Nanobody mutants against a Bacteroidales I42 family protein

The target is a protease inhibitor I42 family protein from a Bacteroidales bacterium, and the chain used here may be one domain of it.

Target sequence: MKKILFLGALFLMMVGCKSQKEMVSLDKQTNEVTLKKGQTVEIAFTTNASLGYWWTLANKDEITVVDSVDNRYERTAPEGMVGAASNRYWKFQAVKKGTETLHFVYARDKVEETTIKTRDVVVTVK

The binder is a 121-residue nanobody, with residues numbered sequentially along the chain rather than by an antibody scheme.

Starting sequence: QVQLQESGGGLVQPGGSLRLSCAASGRIYNILAMSWFRQAPGKEREFVATANWGDGRTFYADSVQGRFTVSRDNAKNTVYLQMNSLKPEDTAVYYCAIHLEDVGGDLAGYWGQGTQVTVSS

Backbone model:
């Protein structure tokens, strides 16, 4: 009984099997997306967390059209044996019609005043 | 590839001063910031100071605020750390780090090999 429920929870991928048709991928250079309610978008970022810098959604408390639903990280080969860079794929699900701008900042220890890079992504949910 | 060359470390008495330098060379498209970190034996590497490259803003760890000054020379792709009023607790290997954007717009980071600072009677 517990193992079946655990396997059922692990089988969150059952919901994910259909989400592959419902997912839009944004590369690092694309800053606009249009979604239908229920669709997800996966937004790609580069990061180097070993330097103490992180991407955050600075205006998350003002965002109503999408919810953050997942992050995955993909290691890339480090150049010259320095600290490892990673790709971060941050997933959002469209939950409400409208158009809003996600304001992302790359900052030390998530302190916005230390921002060294920004990225704005315009999301339209129909 | 980017290389960082630290210099200026050494042995100094408590209350003394040192100036560290770190020059970046190689395939540098756009520097966003250069930072100093340090690692004492048996401790984790910790942040010391950062100079933002565009606007020149500086940020410091609480433990060095008022004693250390980070500065930059944009023309030489070089960051400096002026360390005044040195204490034995400042003994560590000091590492330079660079935050840059490559030609493709990807963020990258590189570390120097470090320079030893020893504050001892």
């Amino acid at each position: 009984m517990k193992k079946i429920l655990f396997l059922g929870a692990l089988f969150l991928m059952m919901v994910g099997c259909k989400s592959q048709k419902e997912m839009v991928s944004l590369d690092k250079q694309t800053n606009e997306v249009t979604l239908k309610k229920g669709q997800t978008v996966e937004i790609a970022f580069t990061t180097n967390a070993s330097l103490g810098y992180w991407w955050t959604l600075a205006n998350k408390d003002e965002i109503t059209v999408v919810d953050s639903v997942d992050n995955r990280y993909e290691r890339t080969a480090p150049e010259g044996m320095v600290g490892a860079a990673s790709n971060r794929y941050w997933k959002f699900q469209a939950v409400k019609k409208g158009t809003e701008t996600l304001h992302f900042v790359y900052a030390r220890d998530k302190v916005e005043e230390t921002t060294i890079k920004t990225r704005d992504v315009v999301v339209t949910v129909k | 590839q980017v290389q960082l060359q630290e210099s200026g470390g050494g042995l100094v008495q408590p209350g003394g001063s040192l100036r560290l330098s770190c020059a970046a060379s190689g395939r540098i498209y756009n520097i966003l910031a250069m930072s100093w970190f340090r690692q004492a034996p048996g401790k984790e590497r910790e942040f010391v100071a950062t100079a933002n490259w565009g606007d020149g803003r500086t940020f410091y760890a609480d433990s060095v605020q008022g004693r250390f000054t980070v500065s930059r020379d944009n023309a030489k792709n070089t960051v400096y750390l002026q360390m005044n009023s040195l204490k034995p607790e400042d003994t560590a290997v000091y590492y330079c780090a660079i935050h840059l954007e490559d030609v493709g717009g990807d963020l990258a980071g590189y570390w120097g090999q470090g320079t030893q600072v020893t504050v001892s009677s």

The site combines strand residues of the target (T46, Y106, I116, K117), loop residues (K28, L51, Y53, R108) and a short helical stretch around E113 and T114. The starting nanobody reaches it with all three CDRs and with framework residues F47 and W111. All structures and binding outcomes here are computed, not measured. Each mutant is made from and compared with the reference, meaning the best design up to that point.

Mutant 1. Predicted binding after L107F and A108I, both in CDR3, is greatly improved. Binder L107 lies against target T46, W55, Y106 and K117, with a backbone hydrogen bond to T46. F107 keeps all of this and adds contact with T47 and a backbone bond to N48. I108 only grazes target N48, where alanine had no steady partner. Elsewhere, binder N52 engages target E113, T114 and I116, while binder G104 loses its bond to target Q29. The larger ring plausibly fills its site better, though the two swaps share the credit. Both are carried into the new reference.

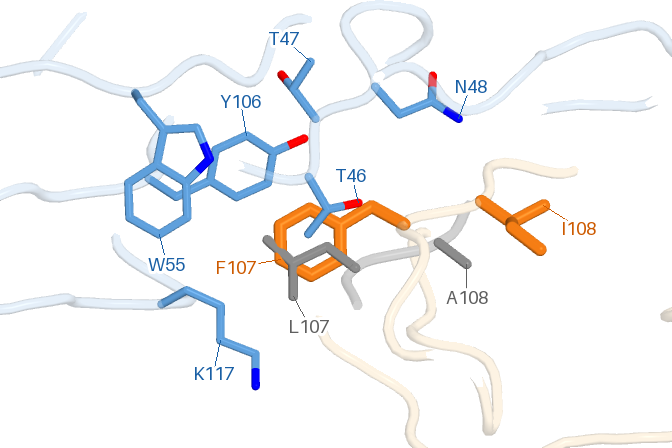
L107F and A108I near target T46, T47, N48, W55, Y106 and K117, with old side chains in gray, new ones in orange and target residues in blue. These views use one predicted model apiece and draw its polar contacts as dashes; the text goes by what most predictions agree on, which may be fewer bonds.

Mutant 2. Carrying A33W in CDR1, the binder is predicted to interact far more weakly than the reference. Binder A33 sits just within reach of target Y53 and I116. With tryptophan there, the nanobody cannot be placed reliably on the target. The likely reason is that a gap suited to a methyl group has no room for an indole.

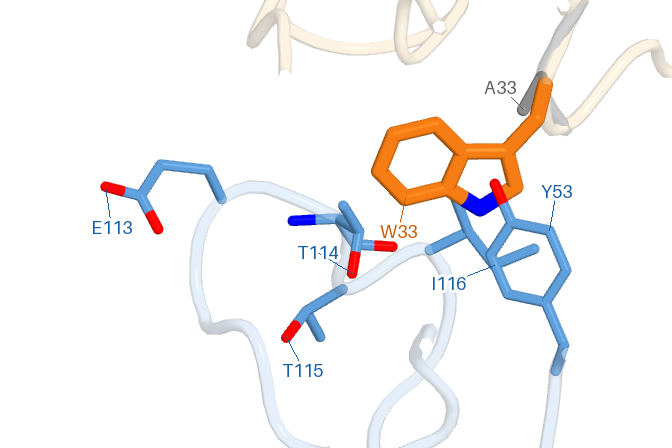
A33W laid onto the earlier design's pose, with target Y53, E113, T114, T115 and I116.

Mutant 3. The H99L variant, changed in CDR3, is modelled to bind the target better. Binder H99 touches target N48, L51, Y53 and I116 and hydrogen-bonds to Y106. Leucine keeps only N48 and Y53. Around it, binder A33 settles against target Y53, binder R57 trades contact with target E113 for a bond to the T115 backbone, and binder F59 moves from target V111 to K110. A nonpolar side chain may suit this largely hydrophobic patch well enough to outweigh the lost hydrogen bond. L99 joins the reference.

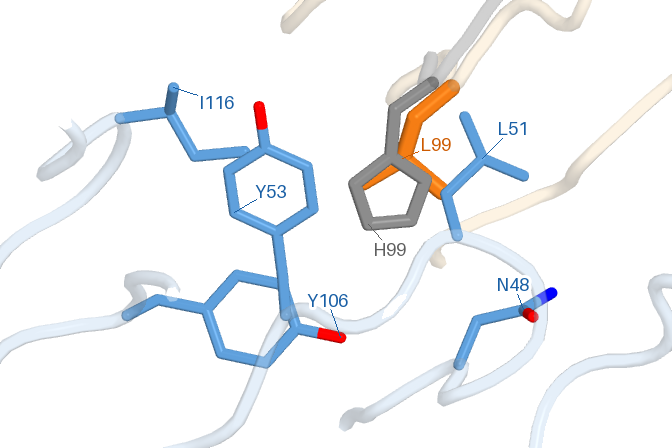
H99L among target N48, L51, Y53, Y106 and I116.

Mutant 4. The computed effect of S35Y in CDR1 with F59T in CDR2 is strongly unfavorable. Binder S35 skims target L51 and Y53, while binder F59 rests across target K110, E113 and T114. The mutant has no dependable docking position. Tyrosine may crowd the first site and threonine may leave the second uncovered, but the pair does not separate these effects.

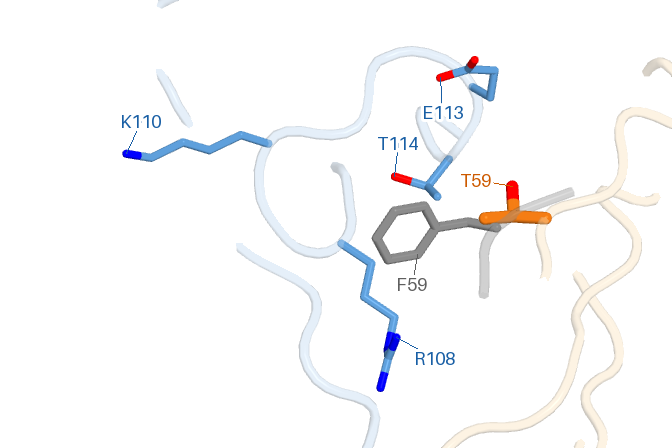
F59T beside target R108, K110, E113 and T114.

Mutant 5. With L99Q, the binder is expected to bind less tightly. The CDR3 side chain leaves target N48 and Y53 for L51 and I116. Binder A33 loses target Y53 and binder N52 loses target I116, although binder F107 gains a backbone bond to target T46. Leucine has now outperformed both histidine and glutamine, which supports the idea that a polar group is costly beside this tyrosine. L99 stays.

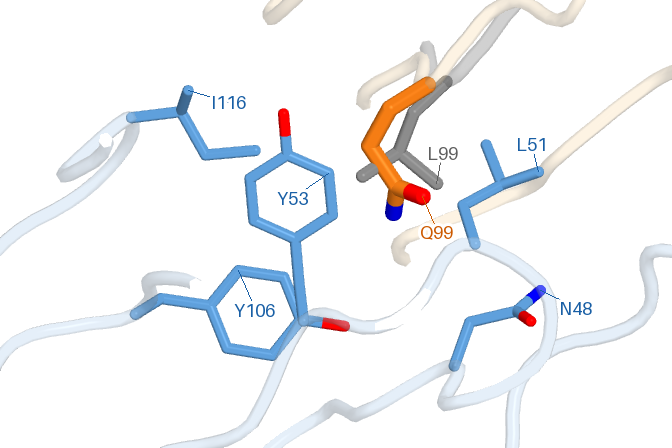
L99Q with target N48, L51, Y53, Y106 and I116.

Mutant 6. Predicted binding after F107G is sharply reduced. Binder F107 nestles among target T46, T47, W55, Y106 and K117, and its backbone bonds to N48. With glycine, no well-defined complex emerges. Glycine could in principle make the same backbone bond, but it leaves the site empty and loosens CDR3. This single swap marks the side chain at 107 as a probable anchor.

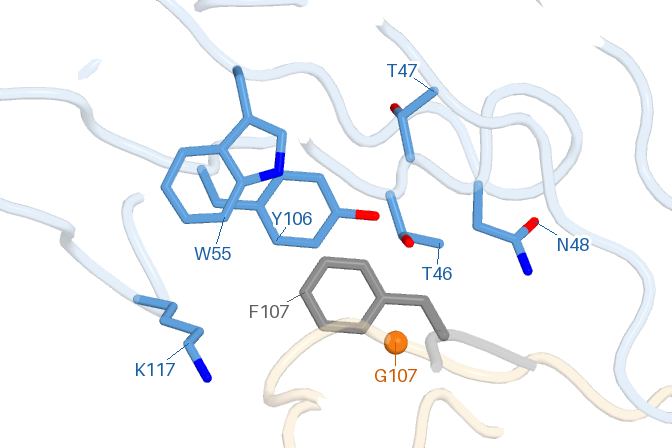
F107G with target T46, T47, N48, W55, Y106 and K117.

Mutant 7. Carrying T50E and F59N in CDR2, the binder forms a weaker modelled interaction than the reference. Binder E50 preserves threonine's hydrogen bond to target Y53 and adds a salt bridge to R108. Binder N59 retains only target T114, giving up K110 and E113. Binder A33, N52 and A97 lose their packing with target Y53, I116 and L51, respectively. In return, binder L99 reaches target L51 and binder F107 bonds to target T46. The new charge pair apparently cannot offset the lost packing, though neither swap can be blamed alone.

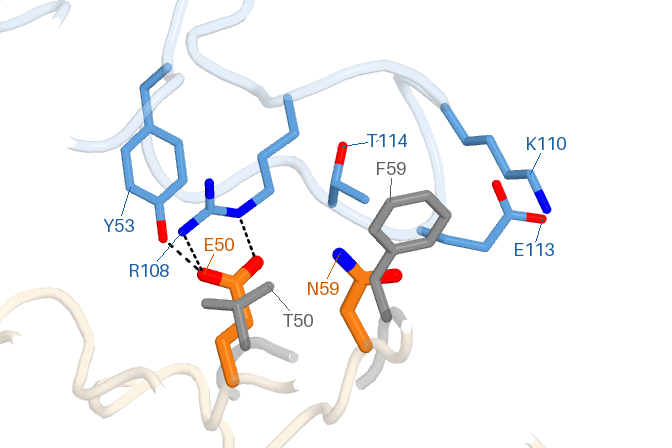
T50E and F59N near target Y53, R108, K110, E113 and T114.

Mutant 8. The variant with L32Y in CDR1 and G105H in CDR3 is predicted to bind much worse. Binder L32 makes an aliphatic contact with target I116, and binder G105 passes lightly by target T46. The mutant's placement is too uncertain to give new contacts. Either ring could be too bulky, and losing glycine may also restrict how CDR3 bends.

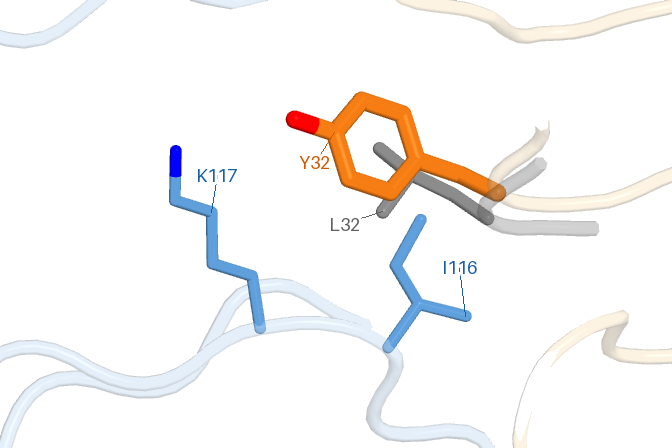
L32Y next to target I116 and K117.

Mutant 9. The computed effect of N52R in CDR2 is heavily unfavorable. Binder N52 bonds to the backbone of target T115 and leans on I116. Arginine keeps both and adds a bond to the E113 backbone, and binder L99 gains target L51. However, binder A33 and T50 both lose target Y53, and binder R57 loses its bond to the target E112 backbone. The longer side chain seems to win its extra bond by displacing its neighbors.

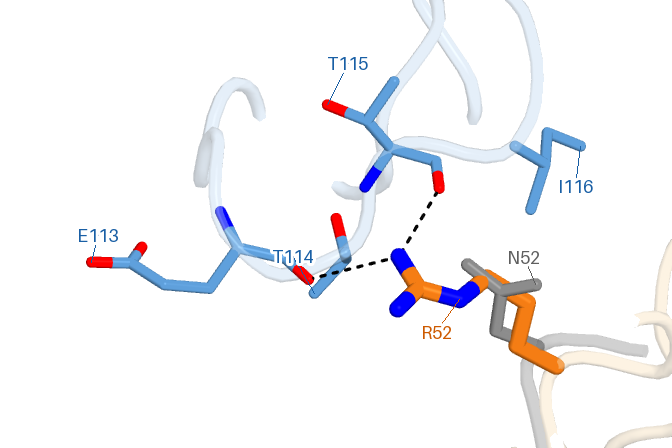
N52R along target E113, T114, T115 and I116.

Mutant 10. With N52Y in CDR2 and D106G in CDR3, the binder is expected to bind far less tightly. The swaps remove the asparagine that meets target T115 and I116 and the aspartate that forms a salt bridge with target K28. No trustworthy bound arrangement remains. Crowding at 52 would agree with the arginine result, but the change at 106 could be just as responsible.

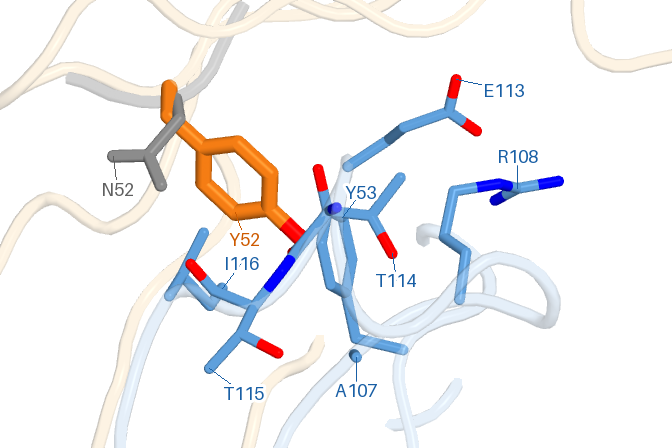
N52Y laid onto the earlier design's pose, with target Y53, R108, E113, T114, T115 and I116.

Mutant 11. Predicted binding after L32I in CDR1 and F107M in CDR3 is greatly reduced. In the reference, binder L32 touches target I116 and binder F107 fills the site lined by target T46, T47, W55, Y106 and K117. Both swaps stay hydrophobic, yet the complex becomes poorly defined. Shape probably matters, since isoleucine branches closer to the backbone and methionine lacks a flat, rigid face. Their individual costs are unknown.

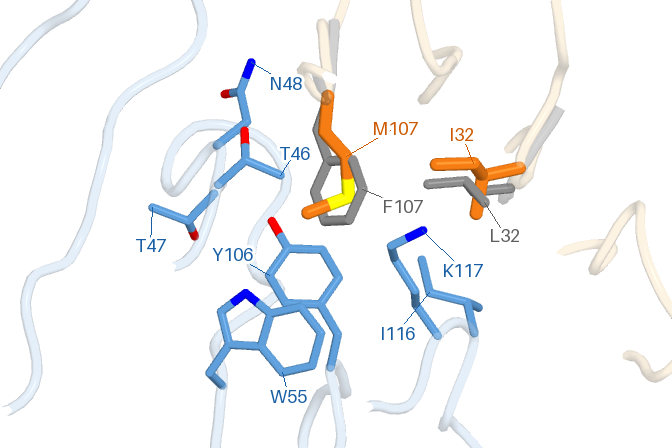
L32I and F107M with target T46, T47, N48, W55, Y106, I116 and K117.

Mutant 12. Carrying D106Y, the binder has a far weaker predicted interaction than the reference. Binder D106 pairs with target K28, and tyrosine cannot supply that negative charge. The mutant finds no convincing position on the target. Lost charge, added bulk or an altered CDR3 shape could each account for this.

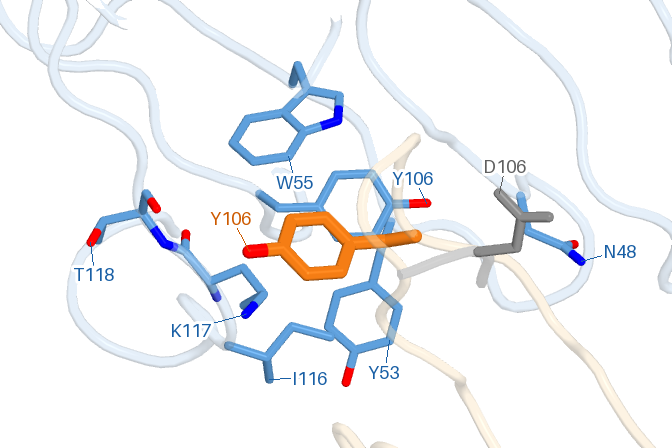
Binder D106Y laid onto the earlier design's pose, with target N48, Y53, W55, Y106, I116 and K117.

Mutant 13. The D106F variant is also modelled to bind much worse. Again the salt bridge to target K28 is forfeited, and again the binding mode is unresolved. Phenylalanine lacks tyrosine's hydroxyl, so that group is unlikely to explain the previous result. The common feature is a large neutral ring replacing a short acidic side chain.

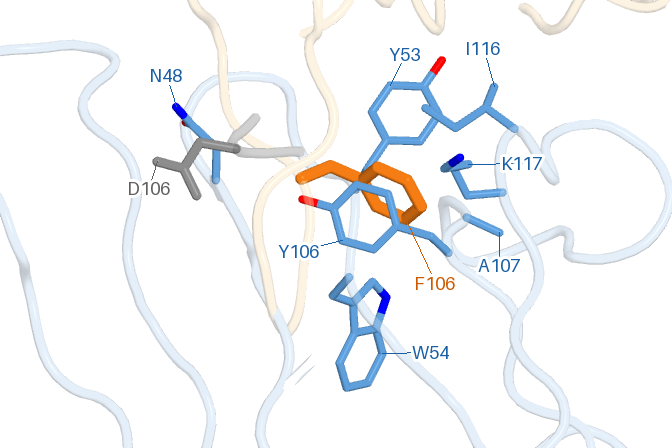
Binder D106F laid onto the earlier design's pose, with target N48, Y53, W54, Y106, I116 and K117.

Mutant 14. The computed effect of G109A in CDR3 is favorable. Binder G109 shares a backbone hydrogen bond with target G83. Alanine gives this up and only brushes target N48, S50 and L51, so the contacts do not readily explain the gain. The methyl group may steady the loop just beyond F107 or fill a little space. A109 is carried forward in the new reference.

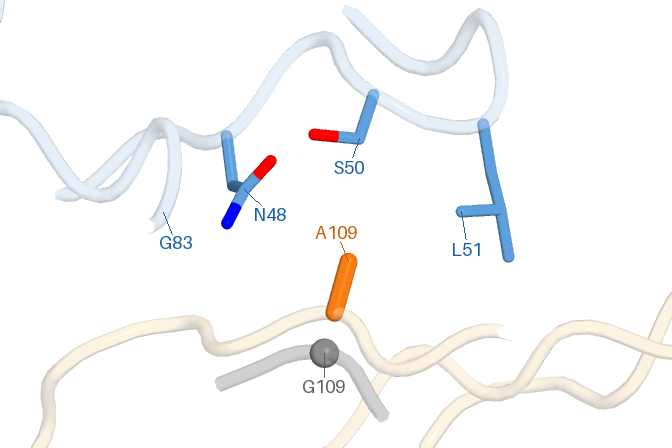
G109A near target N48, S50, L51 and G83.

Mutant 15. With F59L in CDR2, the binder is expected to bind about as tightly. Leucine keeps target T114 and exchanges K110 and E113 for V111. Binder R57 shifts a hydrogen bond from the backbone of target E112 to that of E113. This edge of the site appears to accept a sizable hydrophobic side chain whether or not it is aromatic. The reference retains F59.

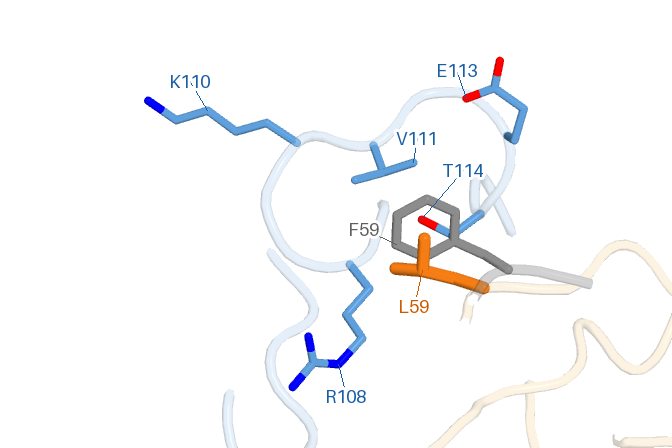
F59L beside target R108, K110, V111, E113 and T114.

Mutant 16. Predicted binding after D106P is steeply reduced. In the current reference, binder D106 has only faint contact with target K28 and T46, yet proline leaves the nanobody without a reliable fit. The earlier salt bridge is therefore unlikely to be the whole story. A reading that covers every replacement tried is that aspartate helps hold CDR3 in the shape that presents F107.

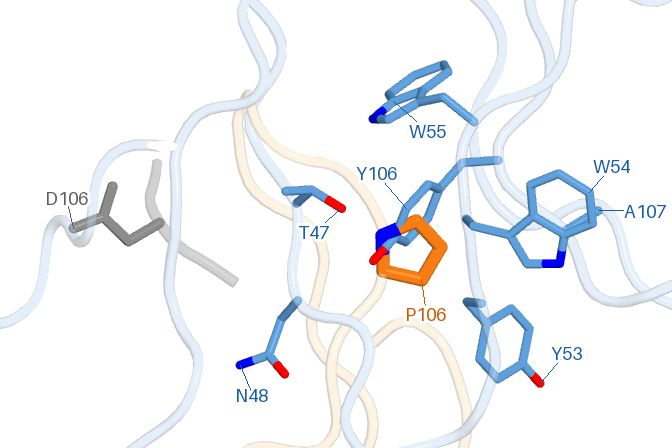
Binder D106P laid onto the earlier design's pose, with target T47, N48, Y53, W54, W55 and Y106.

Mutant 17. Carrying T50L in CDR2 and F107L in CDR3, the binder is predicted to interact much more weakly than the reference. Binder L50 cannot make threonine's hydrogen bond to target Y53 and sits loosely by Y53, R108 and T114. Binder L107 keeps phenylalanine's partners, target T46, T47, N48, Y106 and K117, and adds a backbone bond to T46. Binder A109 gains target L51, but binder A33, N52 and L99 lose target Y53, I116 and N48, respectively. The visible losses center on Y53 and its surroundings, although the smaller side chain at 107 may also contribute.

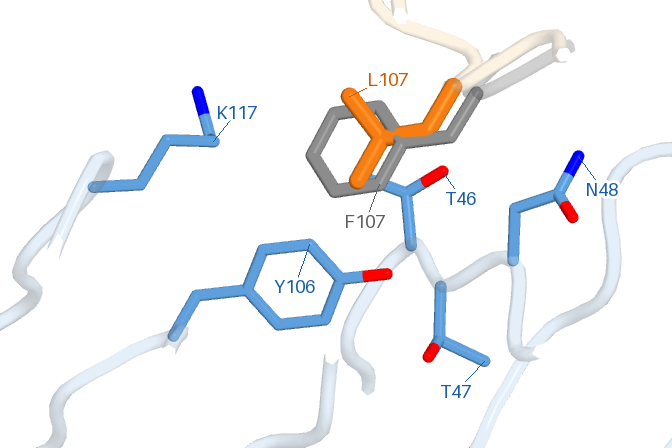
F107L with target T46, T47, N48, Y106 and K117.

Mutant 18. The variant with L32F in CDR1 and G105A in CDR3 is modelled to bind far worse. Binder L32 rests on target I116 and binder G105 just reaches target T46, whereas the mutant has no credible bound structure. As in mutant 8, a ring at 32 accompanies the loss of glycine at 105, so crowding and loop strain cannot be told apart.

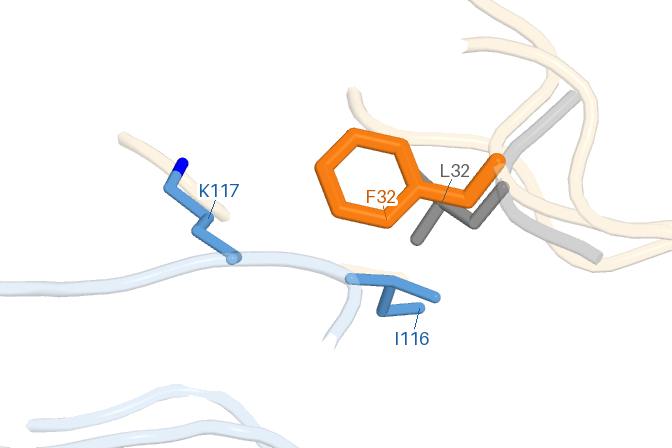
L32F next to target I116 and K117.

The best design overall is mutant 14, which carries H99L, L107F, A108I and G109A, all in CDR3. It is predicted to bind far better than the starting nanobody, and its modelled interface is confident.

Final sequence: QVQLQESGGGLVQPGGSLRLSCAASGRIYNILAMSWFRQAPGKEREFVATANWGDGRTFYADSVQGRFTVSRDNAKNTVYLQMNSLKPEDTAVYYCAILLEDVGGDFIAYWGQGTQVTVSS

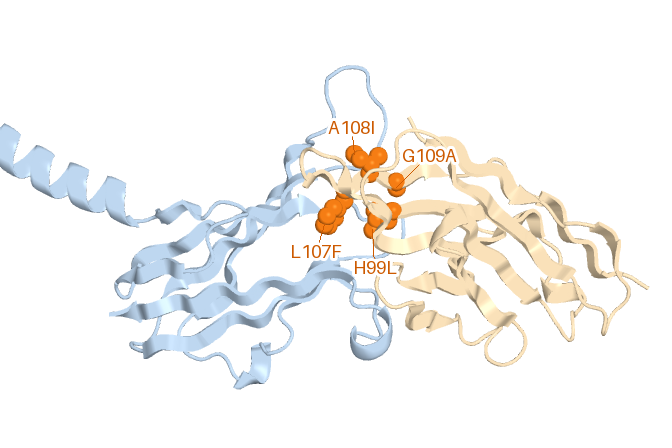
The whole final complex, with the target in pale blue, the binder in pale orange and the side chains that differ from the start as orange spheres.

For this target, the predictions favor a large hydrophobic side chain at binder 107, with phenylalanine in the best design, set against target T46, T47, Y106 and K117 and backbone-bonded to N48. Around target Y53 they favor nonpolar leucine at binder 99, small alanine at 33 and a hydrogen-bonding threonine at 50. Alanine is preferred to glycine at binder 109. Binder F37, A97 and W111 cover target L51, binder F47 meets target R108, and binder E101 pairs with target K117, though none of these is varied here.

Along target E112 to I116, the predictions favor a compact asparagine at binder 52, with binder R57 also bonding to the target backbone, and either phenylalanine or leucine at 59. They disfavor bulk at binder 33 and 52, polar residues at 99, glycine at 107, and aromatic residues or proline in place of D106. Binder L32, S35 and G105 are best left alone, with the caveat that they are changed only in pairs. Throughout, the models favor preserving the fit around target Y53 over adding a hydrogen bond or salt bridge that disturbs it.